Biochemist: The target is UPF0235 protein SAMN07250955_101121, from Alphaproteobacteria.

Target sequence: MTTGPIEVRAGHVLLHLKVTPKARKAEIGGLISDAQGRPRLVVKVTAPPDQGKANAAVLAALAARLGLAISRLELVRGTTAREKTVEIEAEPQLIATALGLDVE

Starting minibinder: SNLYAGLSPASQRALMILEDMMEEAKNSKNREQGIMFIMYNMAIVVQENPEMYEVFKKLLEQYKEEFGDDYDEMAKFLEEAAADQ

Predicted complex (target, then binder):
């Protein structure tokens, strides 16, 4: 089941992102459609795009917003790309509520 | 001293998450990645909650011997993140 940038799986959630590195301020919010028409949650991080820094910053930002241990999050797609997918071991409603998104 | 005393429930959760990151990183095979998680988590929380700077600074100090030079890096990063307010 897919609702916006949230894709529900058995036991976890896939969250589809568009990441902006080197932003002035860390920020989560807003939706953008990718080239395939998929909605992606915009995530801005201050980290540069190199050496895994942007990836760490994205996971840290999500963990802070969701109130989850970092071990509950894993980058599963887009390690070197601005379009990323994070796997999250949490209830879809918790994620949707924290991010201001609809699950359904 | 009890770093949790007087914190809101949200701030207590933020501190607990950082403490878990510190514990995981000190014994991790991928310590560099753990330190990056810690540094960016601290920066994000302090950006929204400046009062957490002193709390996180004290937490880091409890791990100074455990992290050595990495402690210096994390403390400097936290200080710079707080100054960027």
């Amino acid at each position: 089941m897919t609702t916006g940038p949230i894709e529900v799986r058995a036991g976890h959630v896939l969250l589809h992102l568009k990441v902006t590195p080197k932003a002035r301020k860390a920020e989560i919010g807003g939706l953008i459609s990718d080239a395939q028409g998929r909605p992606r949650l915009v995530v801005k991080v201050t980290a540069p795009p190199d050496q895994g820094k942007a990836n760490a910053a994205v996971l840290a930002a999500l963990a802070a917003r969701l109130g989850l241990a970092i071990s509950r999050l894993e980058l599963v797609r887009g390690t070197t790309a601005r379009e990323k997918t994070v796997e999250i071991e949490a209830e879809p409603q918790l994620i949707a509520t924290a991010l201001g998104l609809d699950v359904e | 001293s009890n770093l949790y005393a007087g914190l809101s429930p949200a701030s207590q959760r933020a501190l607990m998450i950082l403490e878990d990151m510190m514990e995981e990183a000190k014994n991790s095979k991928n310590r560099e990645q753990g330190i990056m998680f810690i540094m960016y988590n601290m920066a994000i929380v302090v950006q929204e909650n400046p009062e957490m700077y002193e709390v996180f600074k004290k937490l880091l100090e409890q791990y100074k011997e455990e992290f050595g030079d990495d402690y210096d890096e994390m403390a400097k990063f936290l200080e710079e993140a707080a100054a960027d307010q």

Structural biologist: All the structures and outcomes we discuss are computed predictions, not laboratory measurements.

Biochemist: What happens with Q47L and E48Q, in the binder's second helix?

Structural biologist: Predicted affinity decreases sharply. Binder Gln47 originally rests against target Lys25 and hydrogen-bonds to the backbone of Ala26, while binder Glu48 has no stable contact. The variant cannot be placed reliably on the target. Leucine's inability to form that side-chain hydrogen bond is a plausible cause, though the two substitutions are not separated. The starting design remains the incumbent.

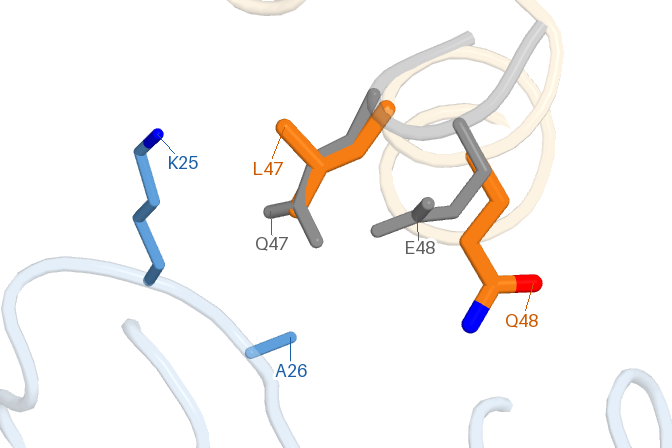
Q47L and E48Q near target Lys25 and Ala26, with old side chains in gray, new ones in orange and target residues in blue. Only one of the repeated predictions is pictured each time, with dashes for its possible hydrogen bonds; the text goes by what most predictions agree on, which may be fewer bonds.

Biochemist: How about M21L in the first helix, with I44L and Q47I in the second?

Structural biologist: They are predicted to impair binding severely. In the incumbent, Met21 touches target Ile70, and Ile44 covers target Ala60 and Ala61. No dependable binding arrangement emerges for the variant. The leucines stay hydrophobic but differ in shape, and the Gln47 hydrogen bond is again impossible, so any of the three could contribute.

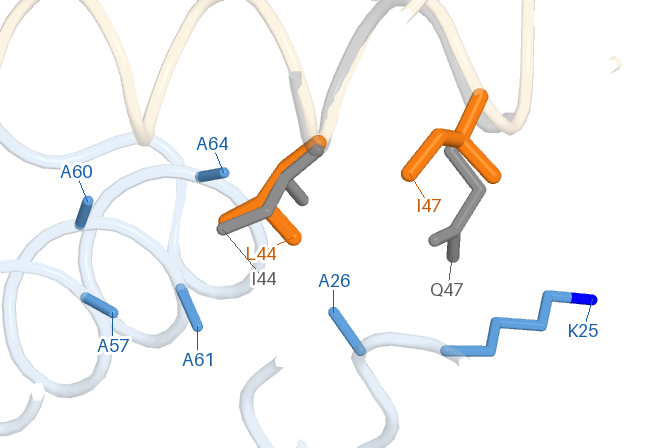
I44L and Q47I, overlaid on the incumbent's pose, near target Lys25, Ala26, Ala60 and Ala61.

Biochemist: And I17W with F37K?

Structural biologist: Predicted affinity falls steeply. The binder's Ile17, in helix one, lies against target Gly67 and Leu68, and its Phe37, in helix two, against target Ala56, Leu59 and Ile70. The variant's position is uncertain. Tryptophan may crowd the loop, and lysine would bring a charge onto a nonpolar patch.

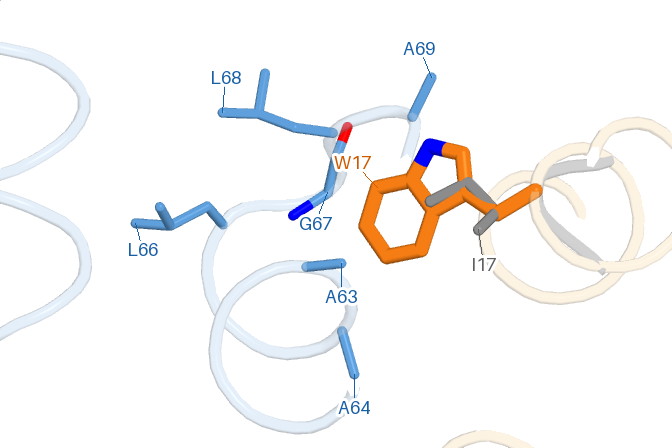
I17W, overlaid on the incumbent's pose, beside target Gly67, Leu68 and Ala69.

Biochemist: What does Y40V, in helix two, do alone?

Structural biologist: It causes a large decrease in predicted affinity. Binder Tyr40 spans target Ala47, in a loop, and Ala57, in a helix. With valine, no convincing complex forms, probably because such a short side chain cannot bridge the two.

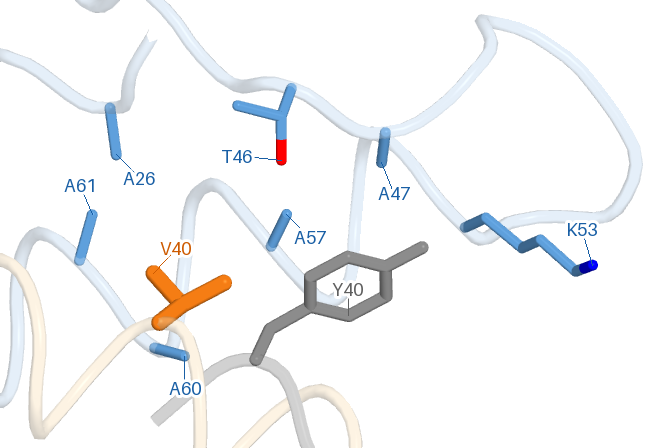
Y40V among target Ala47, Lys53 and Ala57.

Biochemist: What about E32R in helix two and M74I in helix four?

Structural biologist: This pair is predicted to improve binding. Neither binder position makes a consistent target contact before or after, so the contacts don't explain the gain. Both substitutions carry forward in the new incumbent.

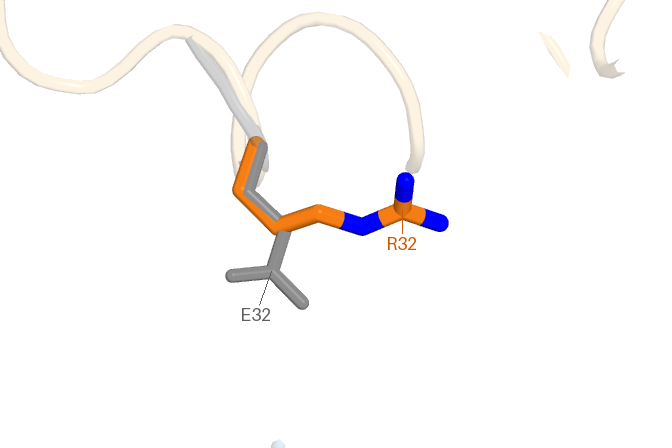
E32R on the binder, with no target residue near enough to be drawn.

Biochemist: On that background, how do E24D and Y40H fare?

Structural biologist: Predicted affinity decreases greatly. The incumbent's Glu24, in helix one, only grazes target Ile70 and Ser71, whereas its Tyr40 sits against target Ala47, Lys53 and Ala57. The variant has no well-defined placement. I suspect the smaller, more polar histidine ring, but aspartate could also matter.

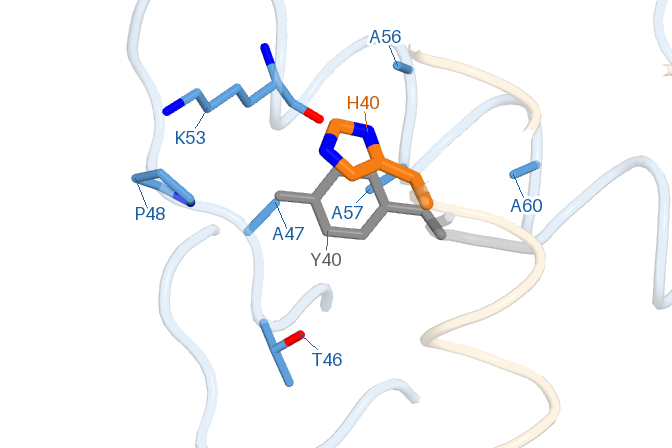
Y40H beside target Ala47, Lys53 and Ala57.

Biochemist: Suppose three arginines go in: E24R, M36R and Y40R.

Structural biologist: Together they are predicted to impair binding badly. Binder Met36 normally lies over target Gly52 and Lys53, a lysine that binder Tyr40 also touches. No reliable complex is modelled with the arginines. Those at 36 and 40 would put positive charges beside that lysine, so repulsion may compound the loss of packing.

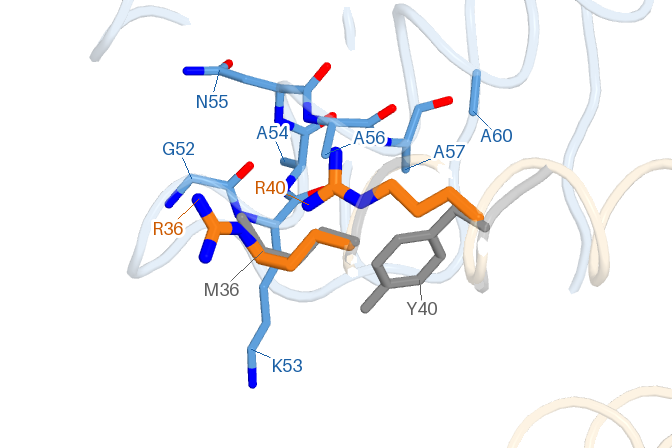
Y40R and M36R, overlaid on the incumbent's pose, near target Gly52, Lys53 and Ala57.

Biochemist: What comes of M21F and E24P, both in helix one?

Structural biologist: A steep drop in predicted affinity. Both original binder residues reach target Ile70, Glu24 only faintly, and the variant's contacts cannot be assigned with confidence. Proline lacks the backbone NH used in helical hydrogen bonds and may distort the helix, while phenylalanine may fit less easily than flexible methionine.

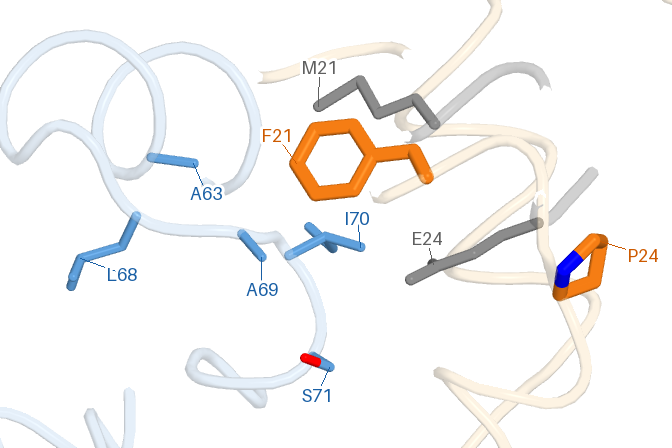
M21F and E24P near target Ile70 and Ser71.

Biochemist: And Y40F by itself?

Structural biologist: Predicted affinity decreases sharply. Binder Phe40 still meets target Ala47 and Ala57, but no longer Lys53. Binder Met36 also loses target Gly52, although binder Glu48 gains a salt bridge to target Arg65. Only a hydroxyl has been removed, so it seems to matter, perhaps by positioning the ring. No hydrogen bond from it to the target is evident.

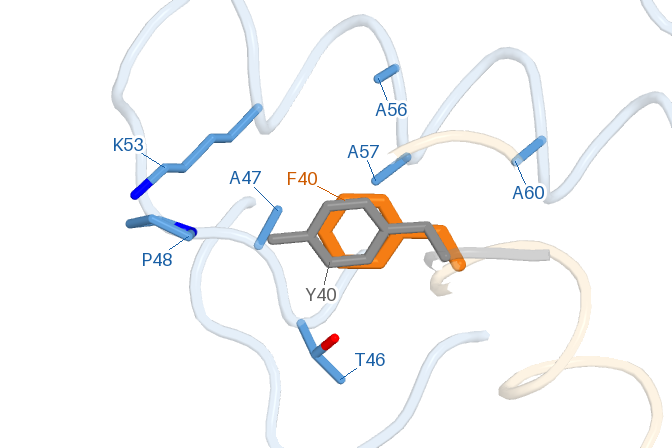
Y40F with target Ala47, Lys53 and Ala57.

Biochemist: How does helix two take F37M, Y40D and V45M?

Structural biologist: The combination is predicted to impair binding severely. It removes two aromatic rings that lie on the target and lengthens binder Val45, which just brushes target Ala64. No trustworthy pose results. A short, charged aspartate is probably a poor replacement for tyrosine against alanines, though its effect is not isolated.

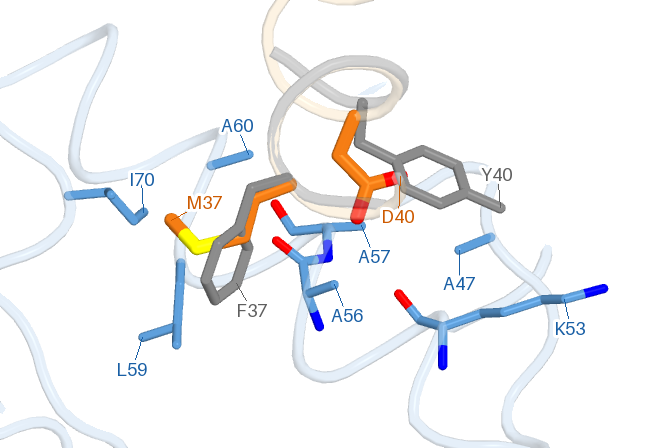
Y40D and F37M, overlaid on the incumbent's pose, near target Ala47, Ala57, Leu59 and Ile70.

Biochemist: What about R13Y and M21I in helix one?

Structural biologist: There is a large decrease in predicted affinity. Binder Tyr13 keeps arginine's contact with target Gly67 and adds hydrogen bonds to the backbone of Gly67 and Leu68. Binder Ile21 still touches target Ile70, and binder Phe37 trades target Ala56 for Ala60. These contacts don't account for the loss.

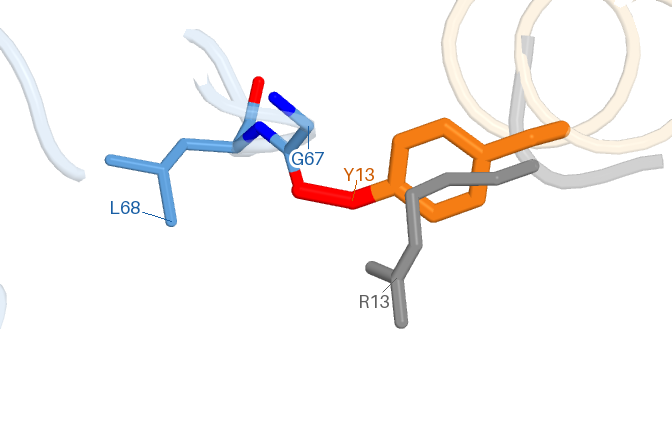
R13Y beside target Gly67 and Leu68.

Biochemist: What is the effect of Y40L with V45A?

Structural biologist: They are predicted to impair binding greatly. The incumbent's Tyr40 rests on target Ala47, Lys53 and Ala57, while its Val45 scarcely reaches target Ala64. Where the variant sits is unclear. Leucine is hydrophobic but lacks tyrosine's ring and hydroxyl, which probably matters more than trimming the valine, though the two effects are not separated.

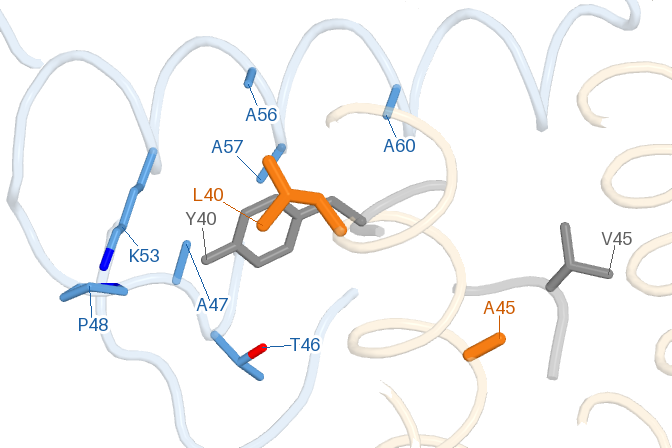
Y40L and V45A, shown with target Ala47, Lys53 and Ala57.

Biochemist: And M36D with Q47G?

Structural biologist: Predicted affinity decreases. Binder Asp36 forms a salt bridge with target Lys53 in place of methionine's packing on Gly52 and Lys53, but binder Arg32 now sits near that same positive lysine. Binder Gly47 gives up the contact with target Lys25 and the hydrogen bond to Ala26. The salt bridge apparently cannot offset those costs.

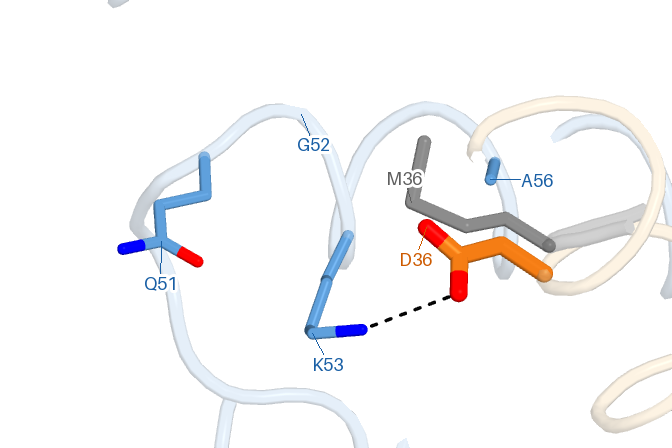
M36D near target Gly52 and Lys53.

Biochemist: What do I17M and M36Y do?

Structural biologist: They are predicted to impair binding. Binder Tyr36 retains target Gly52 and Lys53, but binder Met17 touches target Ala63 instead of Gly67 and Leu68. The binder's Arg13, Met21 and Ile44 also lose their packing on target Gly67, Ile70 and Ala26, respectively. This suggests a looser fit, especially along helix one, which either substitution might cause.

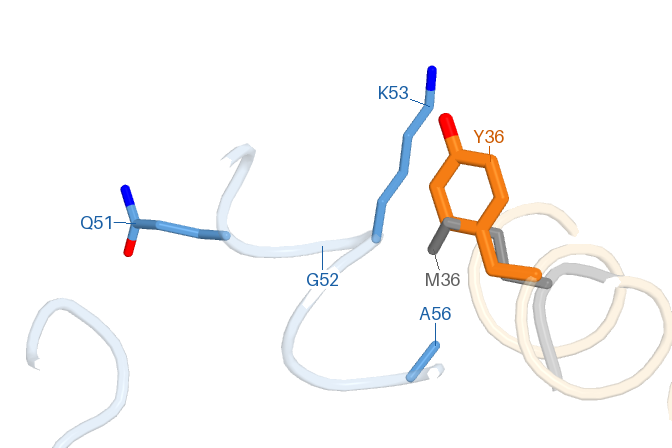
M36Y near target Gly52 and Lys53.

Biochemist: How do M21Y, F37M and N41V compare with the incumbent?

Structural biologist: Predicted affinity is far lower. Binder Tyr21 keeps target Ile70, and binder Met37 keeps target Ala56, Leu59 and Ile70. In helix two, binder Asn41 only skims target Ala60 and Ala64, whereas valine settles against Ala60. With the partners so similar, the contacts offer no clear explanation.

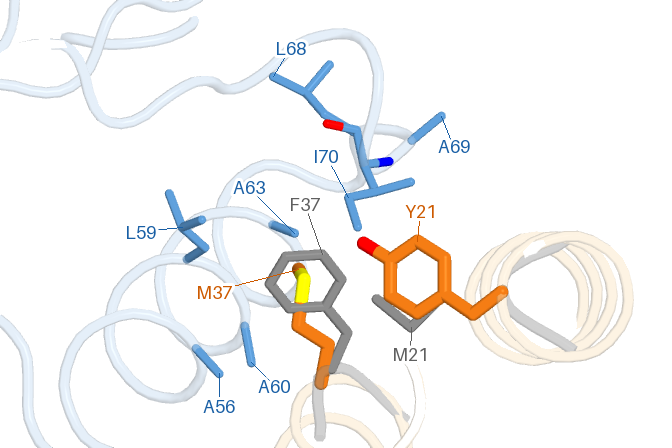
F37M and M21Y near target Ala56, Leu59 and Ile70.

Biochemist: What does I44F do alone?

Structural biologist: Predicted affinity increases greatly. The incumbent's Ile44 touches target Ala26 and Ala61. Phenylalanine keeps both and reaches target Ile28, in a strand, and Ala64 and Arg65, in a helix. Binder Asn41 also gains a hydrogen bond to the backbone of target Ala60. The larger ring appears to fill a mostly nonpolar space that isoleucine leaves partly empty. This variant becomes the incumbent.

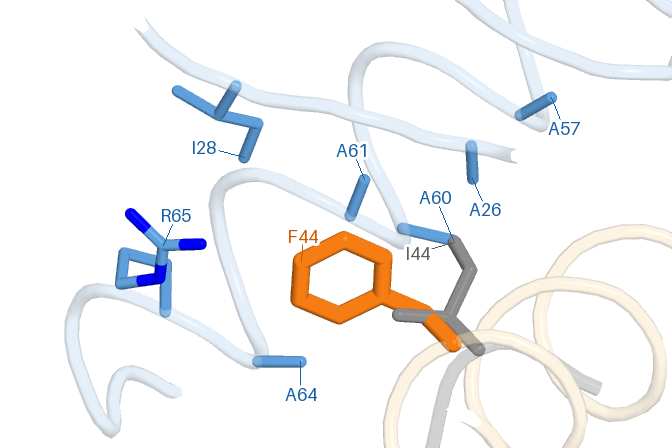
I44F among target Ala26, Ile28, Ala61, Ala64 and Arg65.

Biochemist: From there, what about N41V and V45R?

Structural biologist: That pair is predicted to impair binding strongly. Binder Val41 replaces the hydrogen bond to target Ala60 with packing, and binder Arg45 leans on target Ala64. The binder's Tyr40 gains target Ala56 and its Glu48 forms a salt bridge with target Arg65, but its Met21 loses target Ile70. The lost interactions may outweigh the new ones.

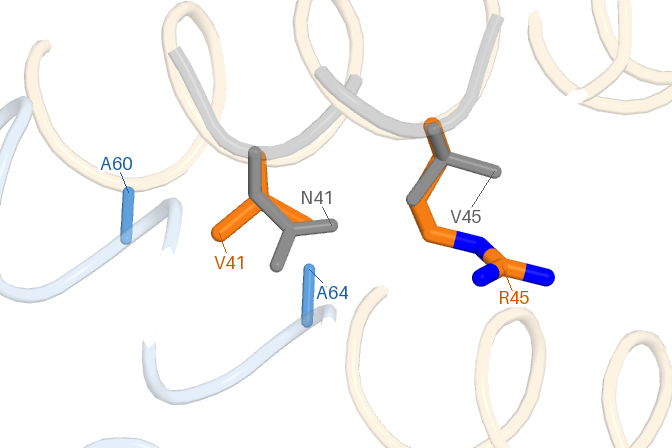
N41V and V45R beside target Ala60 and Ala64.

Biochemist: And I17L, F37I and N41F?

Structural biologist: Predicted affinity increases, and all three are kept. Binder Leu17 holds target Gly67 and Leu68 and adds Ala69. Binder Ile37 keeps target Ala56 and Ile70 while exchanging Leu59 for Ala60. Binder Phe41 gives up the hydrogen bond to lie on target Ala64, and binder Phe44 loses target Arg65. That hydrogen bond is thus dispensable here, perhaps because the nonpolar surfaces fit better overall, but no single substitution can take the credit.

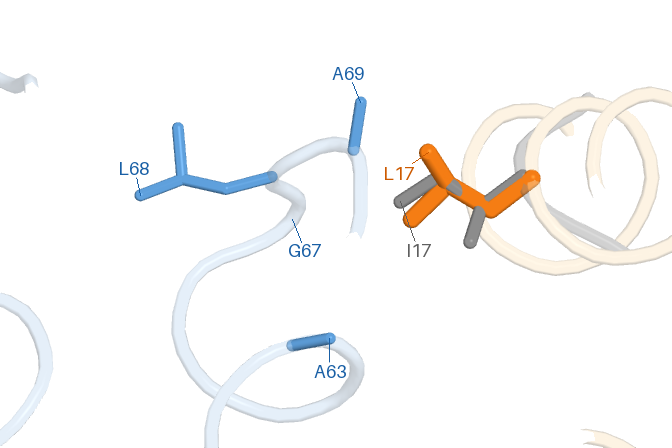
I17L beside target Gly67, Leu68 and Ala69.

Biochemist: Which design comes out best overall?

Structural biologist: This incumbent, carrying I17L, E32R, F37I, N41F, I44F and M74I. Its predicted affinity is far above the starting design's, and its interface is modelled with confidence.

Final sequence: SNLYAGLSPASQRALMLLEDMMEEAKNSKNRRQGIMIIMYFMAFVVQENPEMYEVFKKLLEQYKEEFGDDYDEIAKFLEEAAADQ

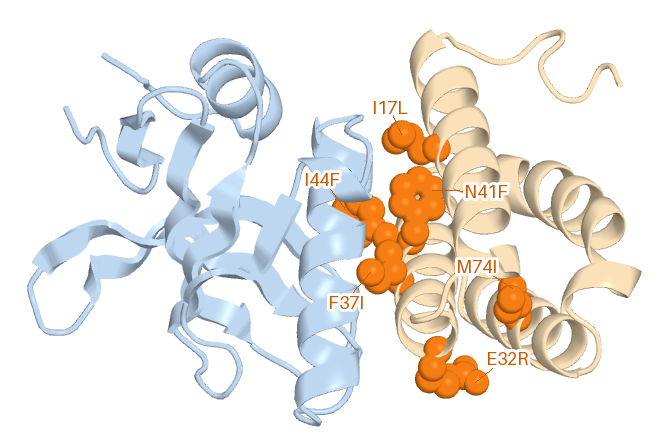
The final complex, with the target in pale blue, the binder in pale orange and side chains that differ from the start as orange spheres.

Biochemist: So what does this target want from a binder?

Structural biologist: The predictions favor a largely hydrophobic face on two helices, covering the target's alanine-rich helix and nearby loops. The clearest evidence is for binder Phe44, reaching between target Ala26, Ile28, Ala61 and Ala64, and binder Tyr40, across target Ala47 and Ala57.

The other preferences rest on combined substitutions and are less certain. In helix two, they are Met36 over target Gly52 and Lys53, Ile37 against target Ala56, Ala60 and Ile70, Phe41 on target Ala64, and Gln47 to hydrogen-bond with the backbone of target Ala26. In helix one, Arg13 hydrogen-bonds to the backbone of target Gly67, while the binder's nonpolar Leu17 and Met21 cover that target loop through Ile70.

The predictions argue against replacing binder Tyr40, even with phenylalanine. More tentatively, they disfavor charges at binder positions 36 and 37, proline in helix one, and giving up Met21 or Gln47. An extra salt bridge is no assurance of higher predicted affinity when packing is lost elsewhere.